User: What surface does this antibody Fv cover on its target, an EthD domain-containing protein from Pleosporales?

Target: MAGGQVIVAYPRKEGYKFNKEYYLSTHMPLAAKHWKKHGMKSYTVTELSADGPYTYSVVIEFESAEGWGAAATDPNTKDVMEDVPNFSSEQPILISGGVISRETV

Starting Fv: VH: EVQLVQSGAEVKKPGSSVKVSCKASGGTLSNYAVSWVRQAPGQGLEWMGVINTFFGTTAYAQKFQGRVTITADESTSTAYMELSSLRSEDTAVYYCARGYKRKFSGSLAYWGQGTLVTVSS VL: NFMLTQPHSVSESPGKTVTISCTRSSGSLLGFYVQWYQQRPGSAPTTVIYEDNKRPSGVPDRFSGSIDSSSNSASLTISGLKTEDEADYYCQSTLFGRRHFVFGGGTKLTVL

Here is the predicted structure of the unmutated complex.
């Protein structure tokens, strides 16, 4: 079964600010509220290693790659995007794709 | 209903600085985003920067980076914009504006009356 | 970065309908709210449309906003035009994840 994945990562810059409590308690639930109808299944938030180029990331699983396509054009997604300045000083990168393998070891 | 009242007109010499105030009455600036927008004579609206008091951050248009400082004093419900190294091109009406909703908003709801700053020898 | 392009001027007779366009130069408009501001001569701007198509309290329902994805543009439509609608009109939007606001160049509406 094909799936979709969206990865959002926040750059590490000197003096960056990131409110992880708000991200977990408010922002991600807002995203889930609007994207569930498009097949959003789960998300995993990671506080990234201090020696790398990013501070926080989220991996969002969708039932299909088309689900992210629909979410991206949903008018309610504007509210999700507009919320980013409330928890992050940095503009994130966003990458997405179709899942070609999912294995448990 | 919130009303934004700005400080009075100023005449400045080139090379000096100006600090314009914007005080909320009938409401608050606390936990709202406040933007500053200017308009040179006969010209359009030009965004200068924003302070997001909810998150405690500022952002400035690249054109003004290094010359503009936007601050807020939440205890007095007053925002400030300071523009340094003034030149004649900075002659404009300067507006403050607050968003509709708490936290960051991409819209401007309530506008101050404007402050004319004239830069001349 | 992108620009918002508006016609320099538009004119129309009282009672008629006018549409003012706002076209985004690069990147899709679809992920971003568009606002519209009215400015009469000598006055501060006031908001007539926010979040694409919402009217603030006190703005008549003859003002409406819309988005056209096929032309990557927003429109302000004013029906039942009145002489007091003569003003400059500005569209405005923001960038994804950025706190940067972008204004259109403005459109002078003349009611003849």
């Amino acid at each position: 079964m094909a799936g979709g994945q969206v990865i959002v990562a926040y750059p590490r810059k000197e003096g960056y600010k990131f409110n992880k409590e708000y991200y977990l308690s408010t922002h991600m639930p807002l995203a889930a509220k609007h994207w569930k109808k498009h097949g959003m299944k789960s998300y995993t938030v990671t506080e990234l290693s201090a020696d790398g180029p990013y501070t926080y990331s989220v991996v969002i699983e969708f039932e299909s790659a088309e689900g992210w396509g629909a979410a991206a054009t949903d008018p309610n997604t504007k509210d999700v995007m507009e919320d980013v300045p409330n928890f992050s000083s940095e503009q994130p990168i966003l990458i997405s794709g179709g899942v070609i393998s999912r294995e448990t070891v | 209903e919130v009303q934004l009242v700005q400080s009075g007109a100023e005449v400045k010499k080139p090379g000096s600085s100006v600090k314009v105030s914007c005080k909320a009455s009938g409401g608050t600036l606390s936990n709202y985003a406040v933007s500053w927008v200017r308009q040179a004579p006969g010209q359009g609206l030009e965004w200068m920067g924003v302070i997001n008091t909810f998150f405690g951050t500022t952002a400035y248009a690249q054109k003004f980076q290094g010359r503009v400082t936007i601050t807020a004093d939440e205890s007095t419900s007053t925002a400030y914009m300071e523009l340094s190294s003034l030149r004649s091109e900075d002659t404009a009406v300067y507006y403050c504006a607050r968003g509709y909703k708490r936290k960051f908003s991409g819209s401007l709801a309530y506008w101050g009356q404007g402050t004319l700053v004239t830069v001349s020898s | 970065n992108f620009m918002l392009t508006q016609p320099h001027s538009v004119s129309e007779s009282p009672g008629k309908t006018v549409t003012i366009s706002c076209t985004r130069s690069s990147g899709s408009l679809l992920g971003f709210y568009v606002q519209w501001y009215q400015q009469r001569p000598g006055s501060a701007p006031t908001t007539v449309i926010y979040e694409d198509n919402k009217r603030p309290s006190g703005v008549p329902d003859r003002f409406s906003g819309s988005i056209d994805s096929s032309s990557n543009s927003a429109s302000l439509t004013i029906s039942g035009l009145k002489t007091e609608d003569e003003a400059d009109y500005y569209c405005q939007s923001t960038l994804f994840g950025r706190r940067h606001f972008v204004f259109g160049g403005g459109t002078k509406l003349t009611v003849l």

Advisor: It covers a charged, largely helical patch around target K78 to N86, plus loops bearing K17 and Q91. All structures and effects here are computed, and none is confirmed by experiment. Antibody residues are marked heavy-chain or light-chain and numbered sequentially along each chain; unmarked residues are the target's. Each mutant is compared with the parent, the best design so far.

User: What does light-chain L30D/F32L do?

Advisor: It is predicted to destabilize the complex greatly. In the parent, light-chain L30 grazes K78, and light-chain F32 makes a backbone hydrogen bond to it. The mutant has no reliable pose, so its contacts are unknown.

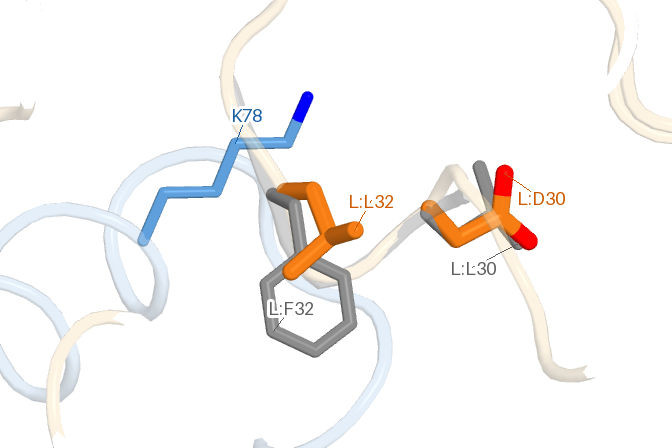
Light-chain L30D/F32L overlaid on the parent's pose near K78, with old side chains gray, new ones orange and target residues blue. Dashes in these pictures mark polar contacts in a single prediction; only those that persist from model to model count as bonds in the text.

User: And heavy-chain T57A with light-chain Y33F?

Advisor: The predicted effect is strongly negative, with no dependable placement. Heavy-chain T57 rests against K17, while light-chain Y33 lies against K78 and hydrogen-bonds to D79. Phenylalanine lacks the hydroxyl for that bond, though either mutation could be responsible.

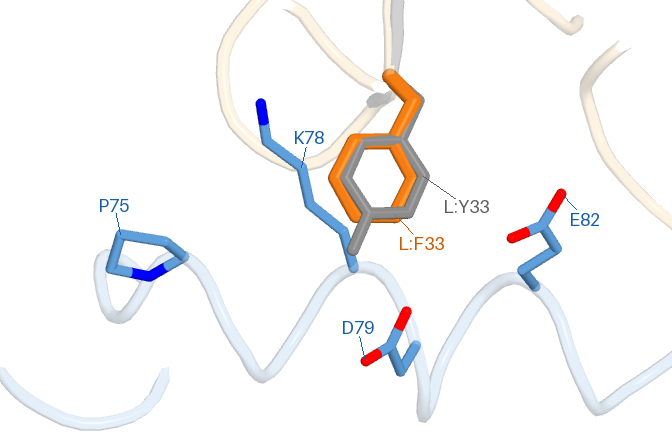
Light-chain Y33F overlaid on the parent's pose near K78 and D79.

User: Heavy-chain N52D with light-chain Y33I/R98K?

Advisor: This is predicted to destabilize the complex severely, leaving its geometry uncertain. All three original residues form hydrogen bonds: the asparagine to N86 and the P85 backbone, the tyrosine to D79, the arginine to Q91. Several may be disrupted together.

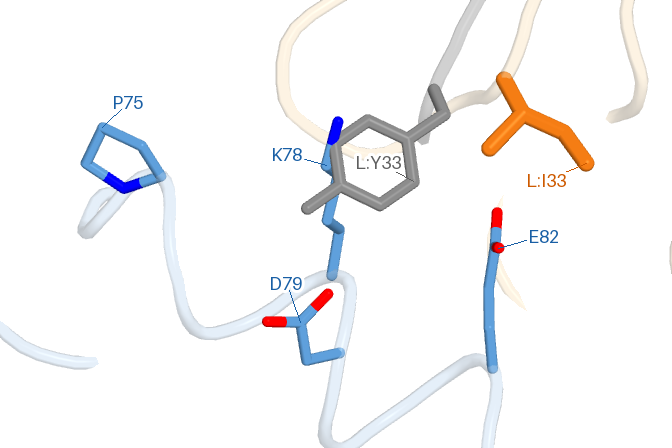
Light-chain Y33I beside K78, D79 and E82.

User: What about light-chain G31D/G97L/R99D?

Advisor: The predicted effect is very negative, and no clear pose emerges. The parent's glycines skim K78 and the M81 region respectively, and its arginine touches P85. Added carboxylates may suit this acidic helix poorly.

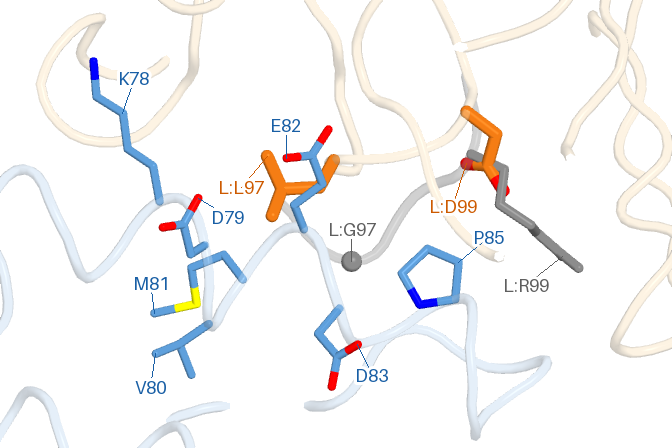
Light-chain G97L/R99D overlaid on the parent's pose near M81, E82 and P85.

User: Light-chain G31L/R98T?

Advisor: This pair is predicted to stabilize the complex greatly and becomes the parent. Leucine reaches A72, where glycine only brushed K78. Threonine stays against Q91 without arginine's hydrogen bond, and light-chain L29 gains a backbone hydrogen bond to K78. The new nonpolar contact plausibly helps, but neither mutation is isolated.

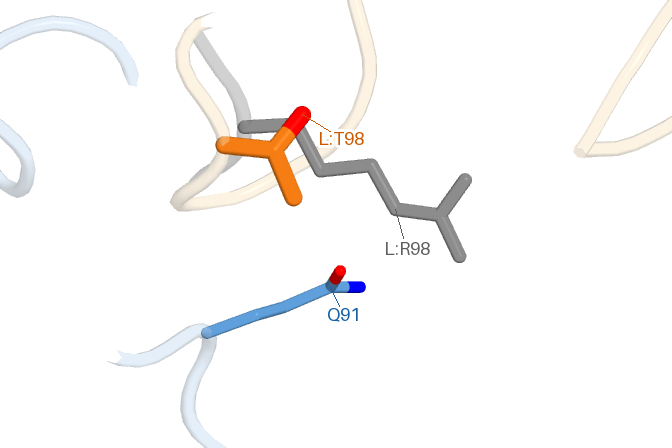
Light-chain R98T beside Q91.

User: Heavy-chain F104L with light-chain D52Y?

Advisor: The predicted effect is strongly negative, without a trustworthy pose. Heavy-chain F104 covers E82 and P85, and light-chain D52 forms a salt bridge with K78. The mutations remove both a broad ring and a complementary charge.

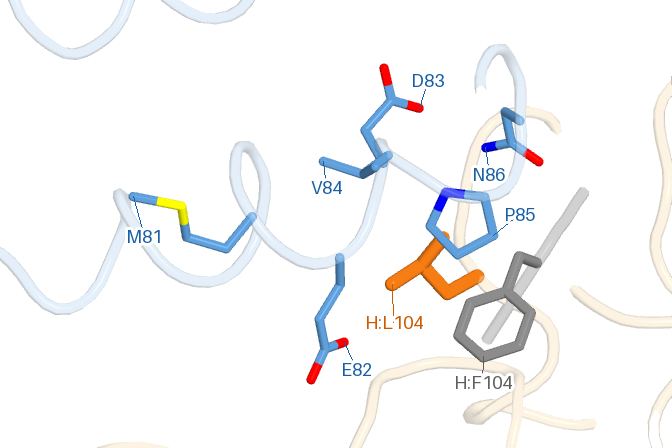
Heavy-chain F104L near E82, P85 and N86.

User: How does heavy-chain G56R with light-chain Y33E fare?

Advisor: It is predicted to destabilize the complex sharply and cannot be placed reliably. The glycine hardly meets K17, whereas the tyrosine lies across K78, D79 and E82. Both replacements may face like charges.

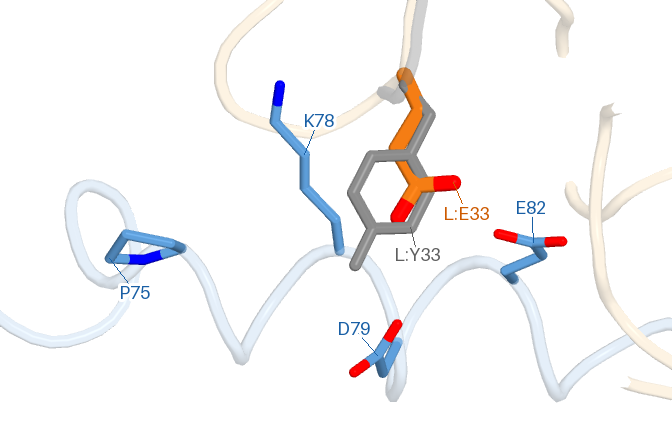
Light-chain Y33E overlaid on the parent's pose near K78, D79 and E82.

User: Heavy-chain G56Q with light-chain L31M?

Advisor: The predicted effect is neutral, so the parent stays. Glutamine turns a glancing contact with K17 into a backbone hydrogen bond, and methionine trades A72 for W68 and M81. This nonpolar region seems to accept either leucine or methionine.

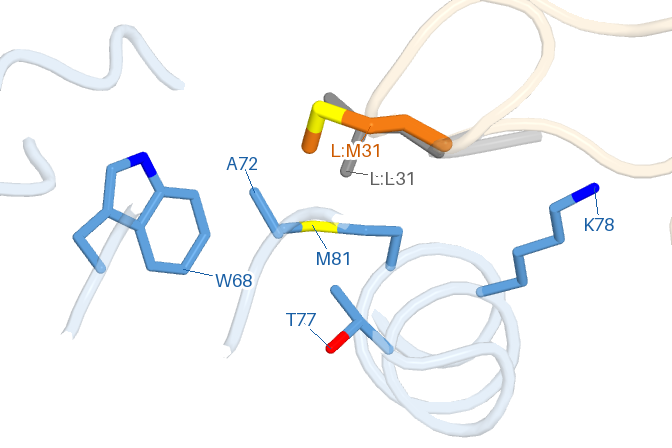
Light-chain L31M among W68, A72 and M81.

User: Heavy-chain F55L with light-chain L29S/G97F?

Advisor: A large negative effect is predicted, with the pose unresolved. Heavy-chain F55 contacts K17 and N86 through S88, light-chain L29 bonds to K78 through its backbone, and light-chain G97 skims V84 and its neighbors. Lost packing or crowding at the glycine could contribute.

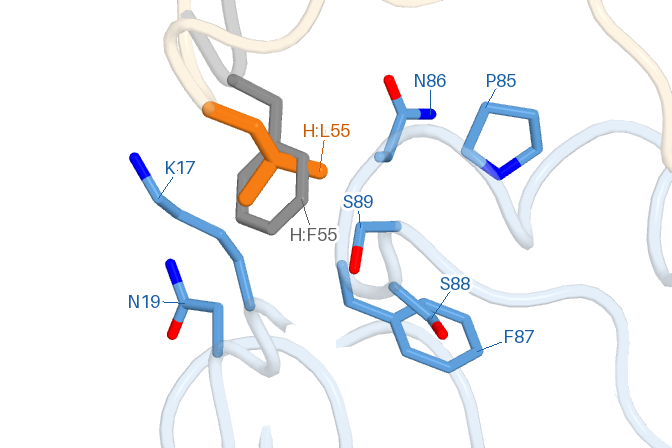
Heavy-chain F55L near K17, N86, F87 and S88.

User: And heavy-chain F54P with light-chain F32L?

Advisor: The predicted effect is positive, and both carry forward. Proline keeps the N86 contact but loses Y22, while leucine preserves the backbone bond to K78. Heavy-chain K103 leaves Y22 for a salt bridge with D83, perhaps outweighing the loss of heavy-chain N52's bond to P85.

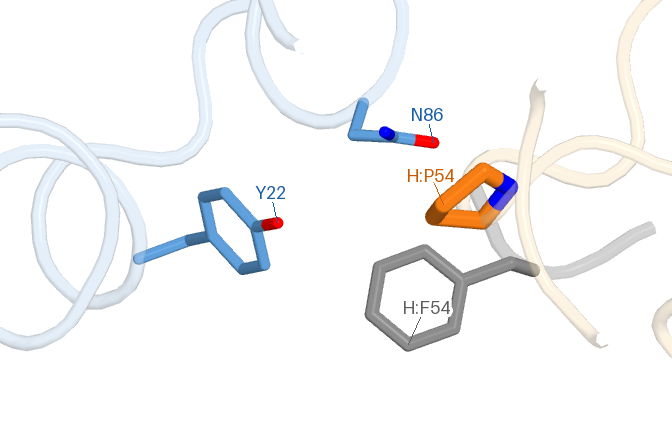
Heavy-chain F54P beside Y22 and N86.

User: Heavy-chain N31G with light-chain L32Q/R99S?

Advisor: These are predicted to stabilize the complex, giving a new parent. Their own contacts do not explain why: heavy-chain position 31 still has no steady partner, glutamine keeps the K78 backbone bond, and serine stays against P85. Elsewhere, heavy-chain N52 regains its P85 bond and light-chain F96 reaches L94.

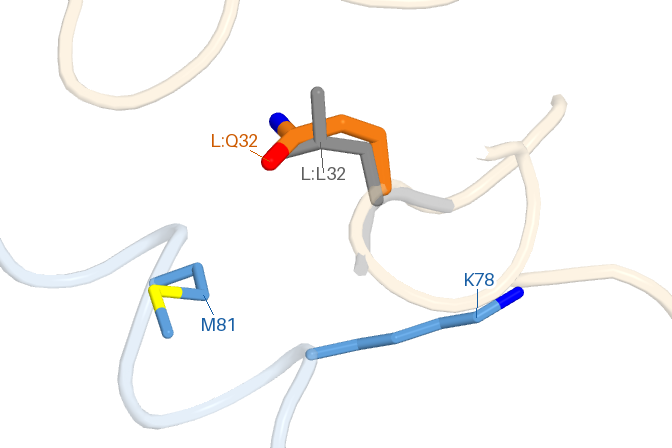
Light-chain L32Q beside K78 and M81.

User: Light-chain D52E/G97S?

Advisor: The predicted effect is strongly negative, with no credible pose. Glutamate keeps the charge that pairs with K78 but is longer, and serine adds a side chain near M81 and V84. Either site may have little spare room.

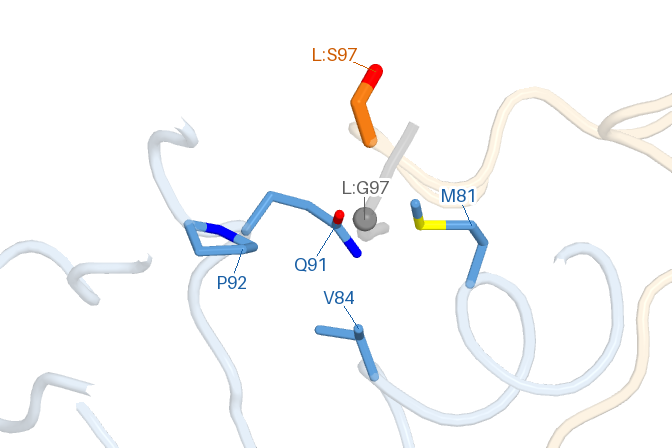
Light-chain G97S among M81, V84, Q91 and P92.

User: Light-chain L30G/L31Y/D52W?

Advisor: This mutant is predicted to destabilize the complex greatly, and its contacts are uncertain. Tryptophan cannot retain the K78 salt bridge, tyrosine may be too bulky against A72, and glycine removes a leucine that grazes T73.

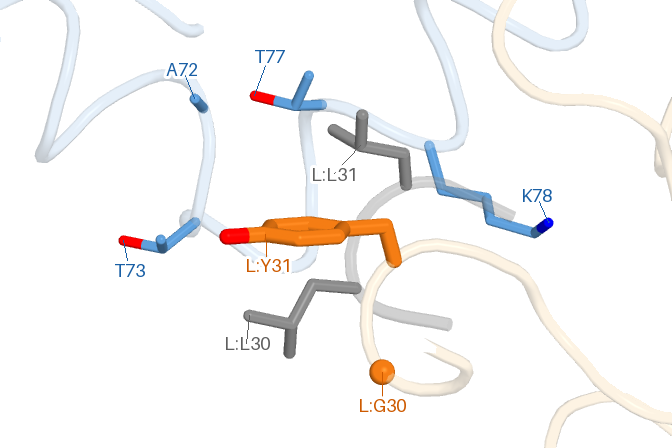
Light-chain L30G/L31Y near A72, T73 and K78.

User: What happens with light-chain L31S/T98L?

Advisor: The predicted effect is very negative. Serine loses A72 and merely brushes K78 and M81, while leucine contacts Q91 as threonine does. Light-chain F96 also loses L94. Reduced nonpolar packing is a plausible cause.

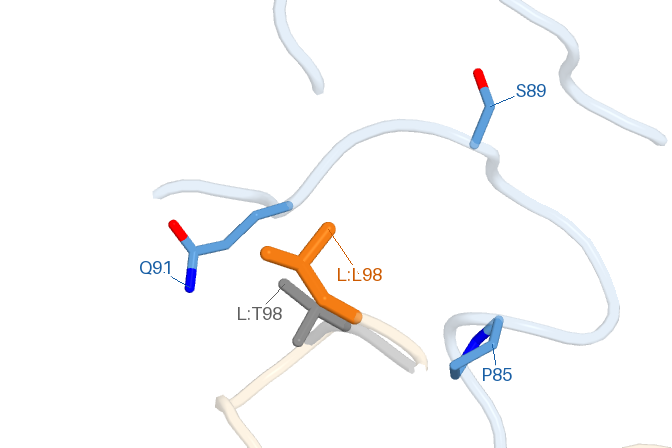
Light-chain T98L near P85, S89 and Q91.

User: Light-chain Q32D/D52Q?

Advisor: It is predicted to destabilize the complex severely, leaving no reliable arrangement. Both parent residues hold K78, by backbone bond and salt bridge respectively. Moving the carboxylate between these positions apparently cannot preserve that grip.

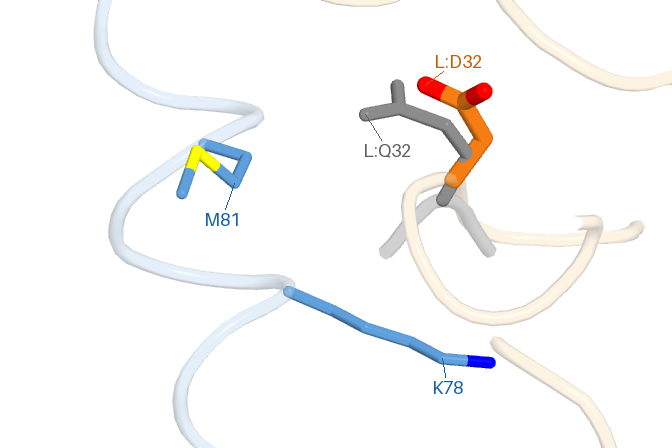
Light-chain Q32D overlaid on the parent's pose near K78 and M81.

User: Heavy-chain K103Y with light-chain G97W?

Advisor: The predicted effect is strongly negative. Tyrosine gains Y22 but forfeits the D83 salt bridge. Tryptophan presses against M81, V84, Q91 and P92, which glycine only skims, yet light-chain F96 loses P92 and heavy-chain N52 loses its P85 bond. The extra bulk may displace useful contacts.

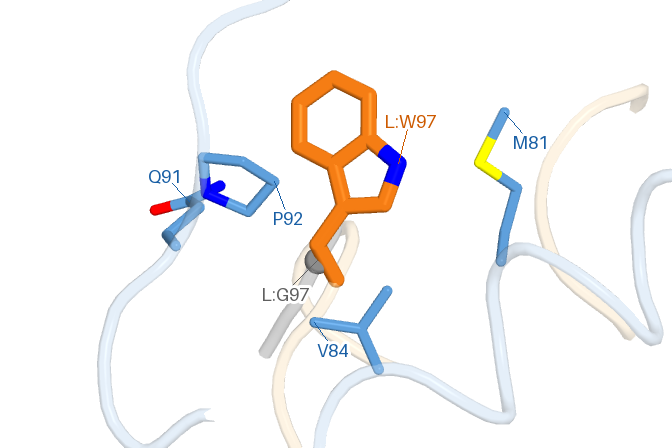
Light-chain G97W among M81, V84, Q91 and P92.

User: Light-chain T98G/S99R?

Advisor: Together they are predicted to destabilize the complex. Glycine gives up most of threonine's contact with Q91. Arginine keeps P85 and adds a hydrogen bond to the S89 backbone, seemingly without compensating.

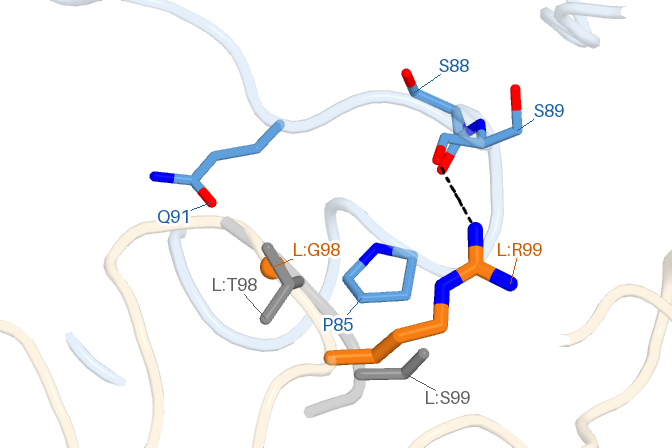
Light-chain T98G/S99R near P85, S89 and Q91.

User: Heavy-chain N52Q with light-chain L29W?

Advisor: The predicted effect is negative. The longer amide bonds to N86 instead of the P85 backbone, while tryptophan keeps the backbone bond to K78. Heavy-chain F55 loses N86 and light-chain F96 loses P92 and L94, suggesting a shifted fit.

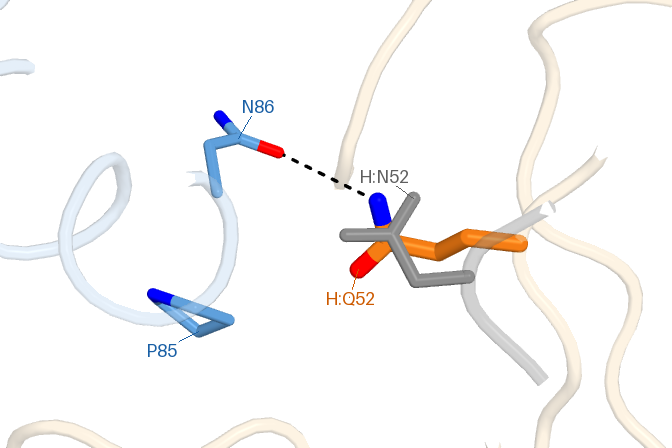
Heavy-chain N52Q beside P85 and N86.

User: Which design is best overall?

Advisor: The one carrying heavy-chain N31G/F54P and light-chain G31L/F32Q/R98T/R99S. Its interface is confidently modelled, and its complex is predicted to be far more stable than the starting one.

Its sequence: VH: EVQLVQSGAEVKKPGSSVKVSCKASGGTLSGYAVSWVRQAPGQGLEWMGVINTPFGTTAYAQKFQGRVTITADESTSTAYMELSSLRSEDTAVYYCARGYKRKFSGSLAYWGQGTLVTVSS VL: NFMLTQPHSVSESPGKTVTISCTRSSGSLLLQYVQWYQQRPGSAPTTVIYEDNKRPSGVPDRFSGSIDSSSNSASLTISGLKTEDEADYYCQSTLFGTSHFVFGGGTKLTVL

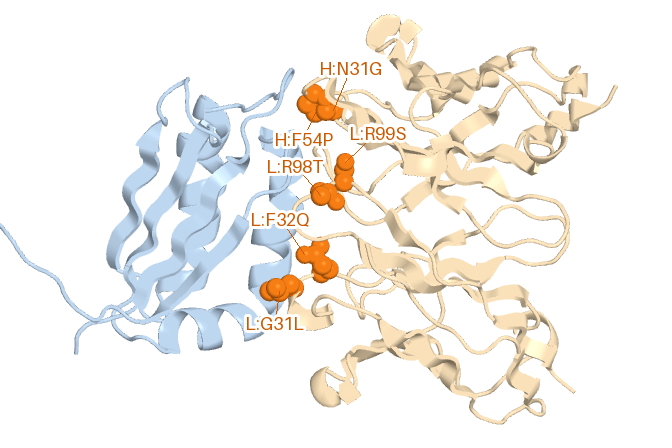
The final complex, with the target pale blue, the antibody pale orange and side chains differing from the start as orange spheres.

User: What does this target want from a binder?

Advisor: The predictions favor surrounding K78 with aspartate at light-chain 52, backbone bonds from light-chain 29 and 32, and tyrosine at light-chain 33, which also bonds to D79. Lysines at heavy-chain 101 and 103 complement E82 and D83.

For packing, they favor leucine or methionine at light-chain 31 and retain phenylalanines at light-chain 96, over M81, P92 and L94, and at heavy-chain 55 and 104, around P85 and N86. Compact polar residues complete the preferred interface: heavy-chain N52 and light-chain S99 at P85, and light-chain T98 at Q91.

They disfavor replacing light-chain Y33 or D52, enlarging light-chain G97, and shrinking those heavy-chain rings. Because every mutant combines mutations, each single-position preference remains an inference.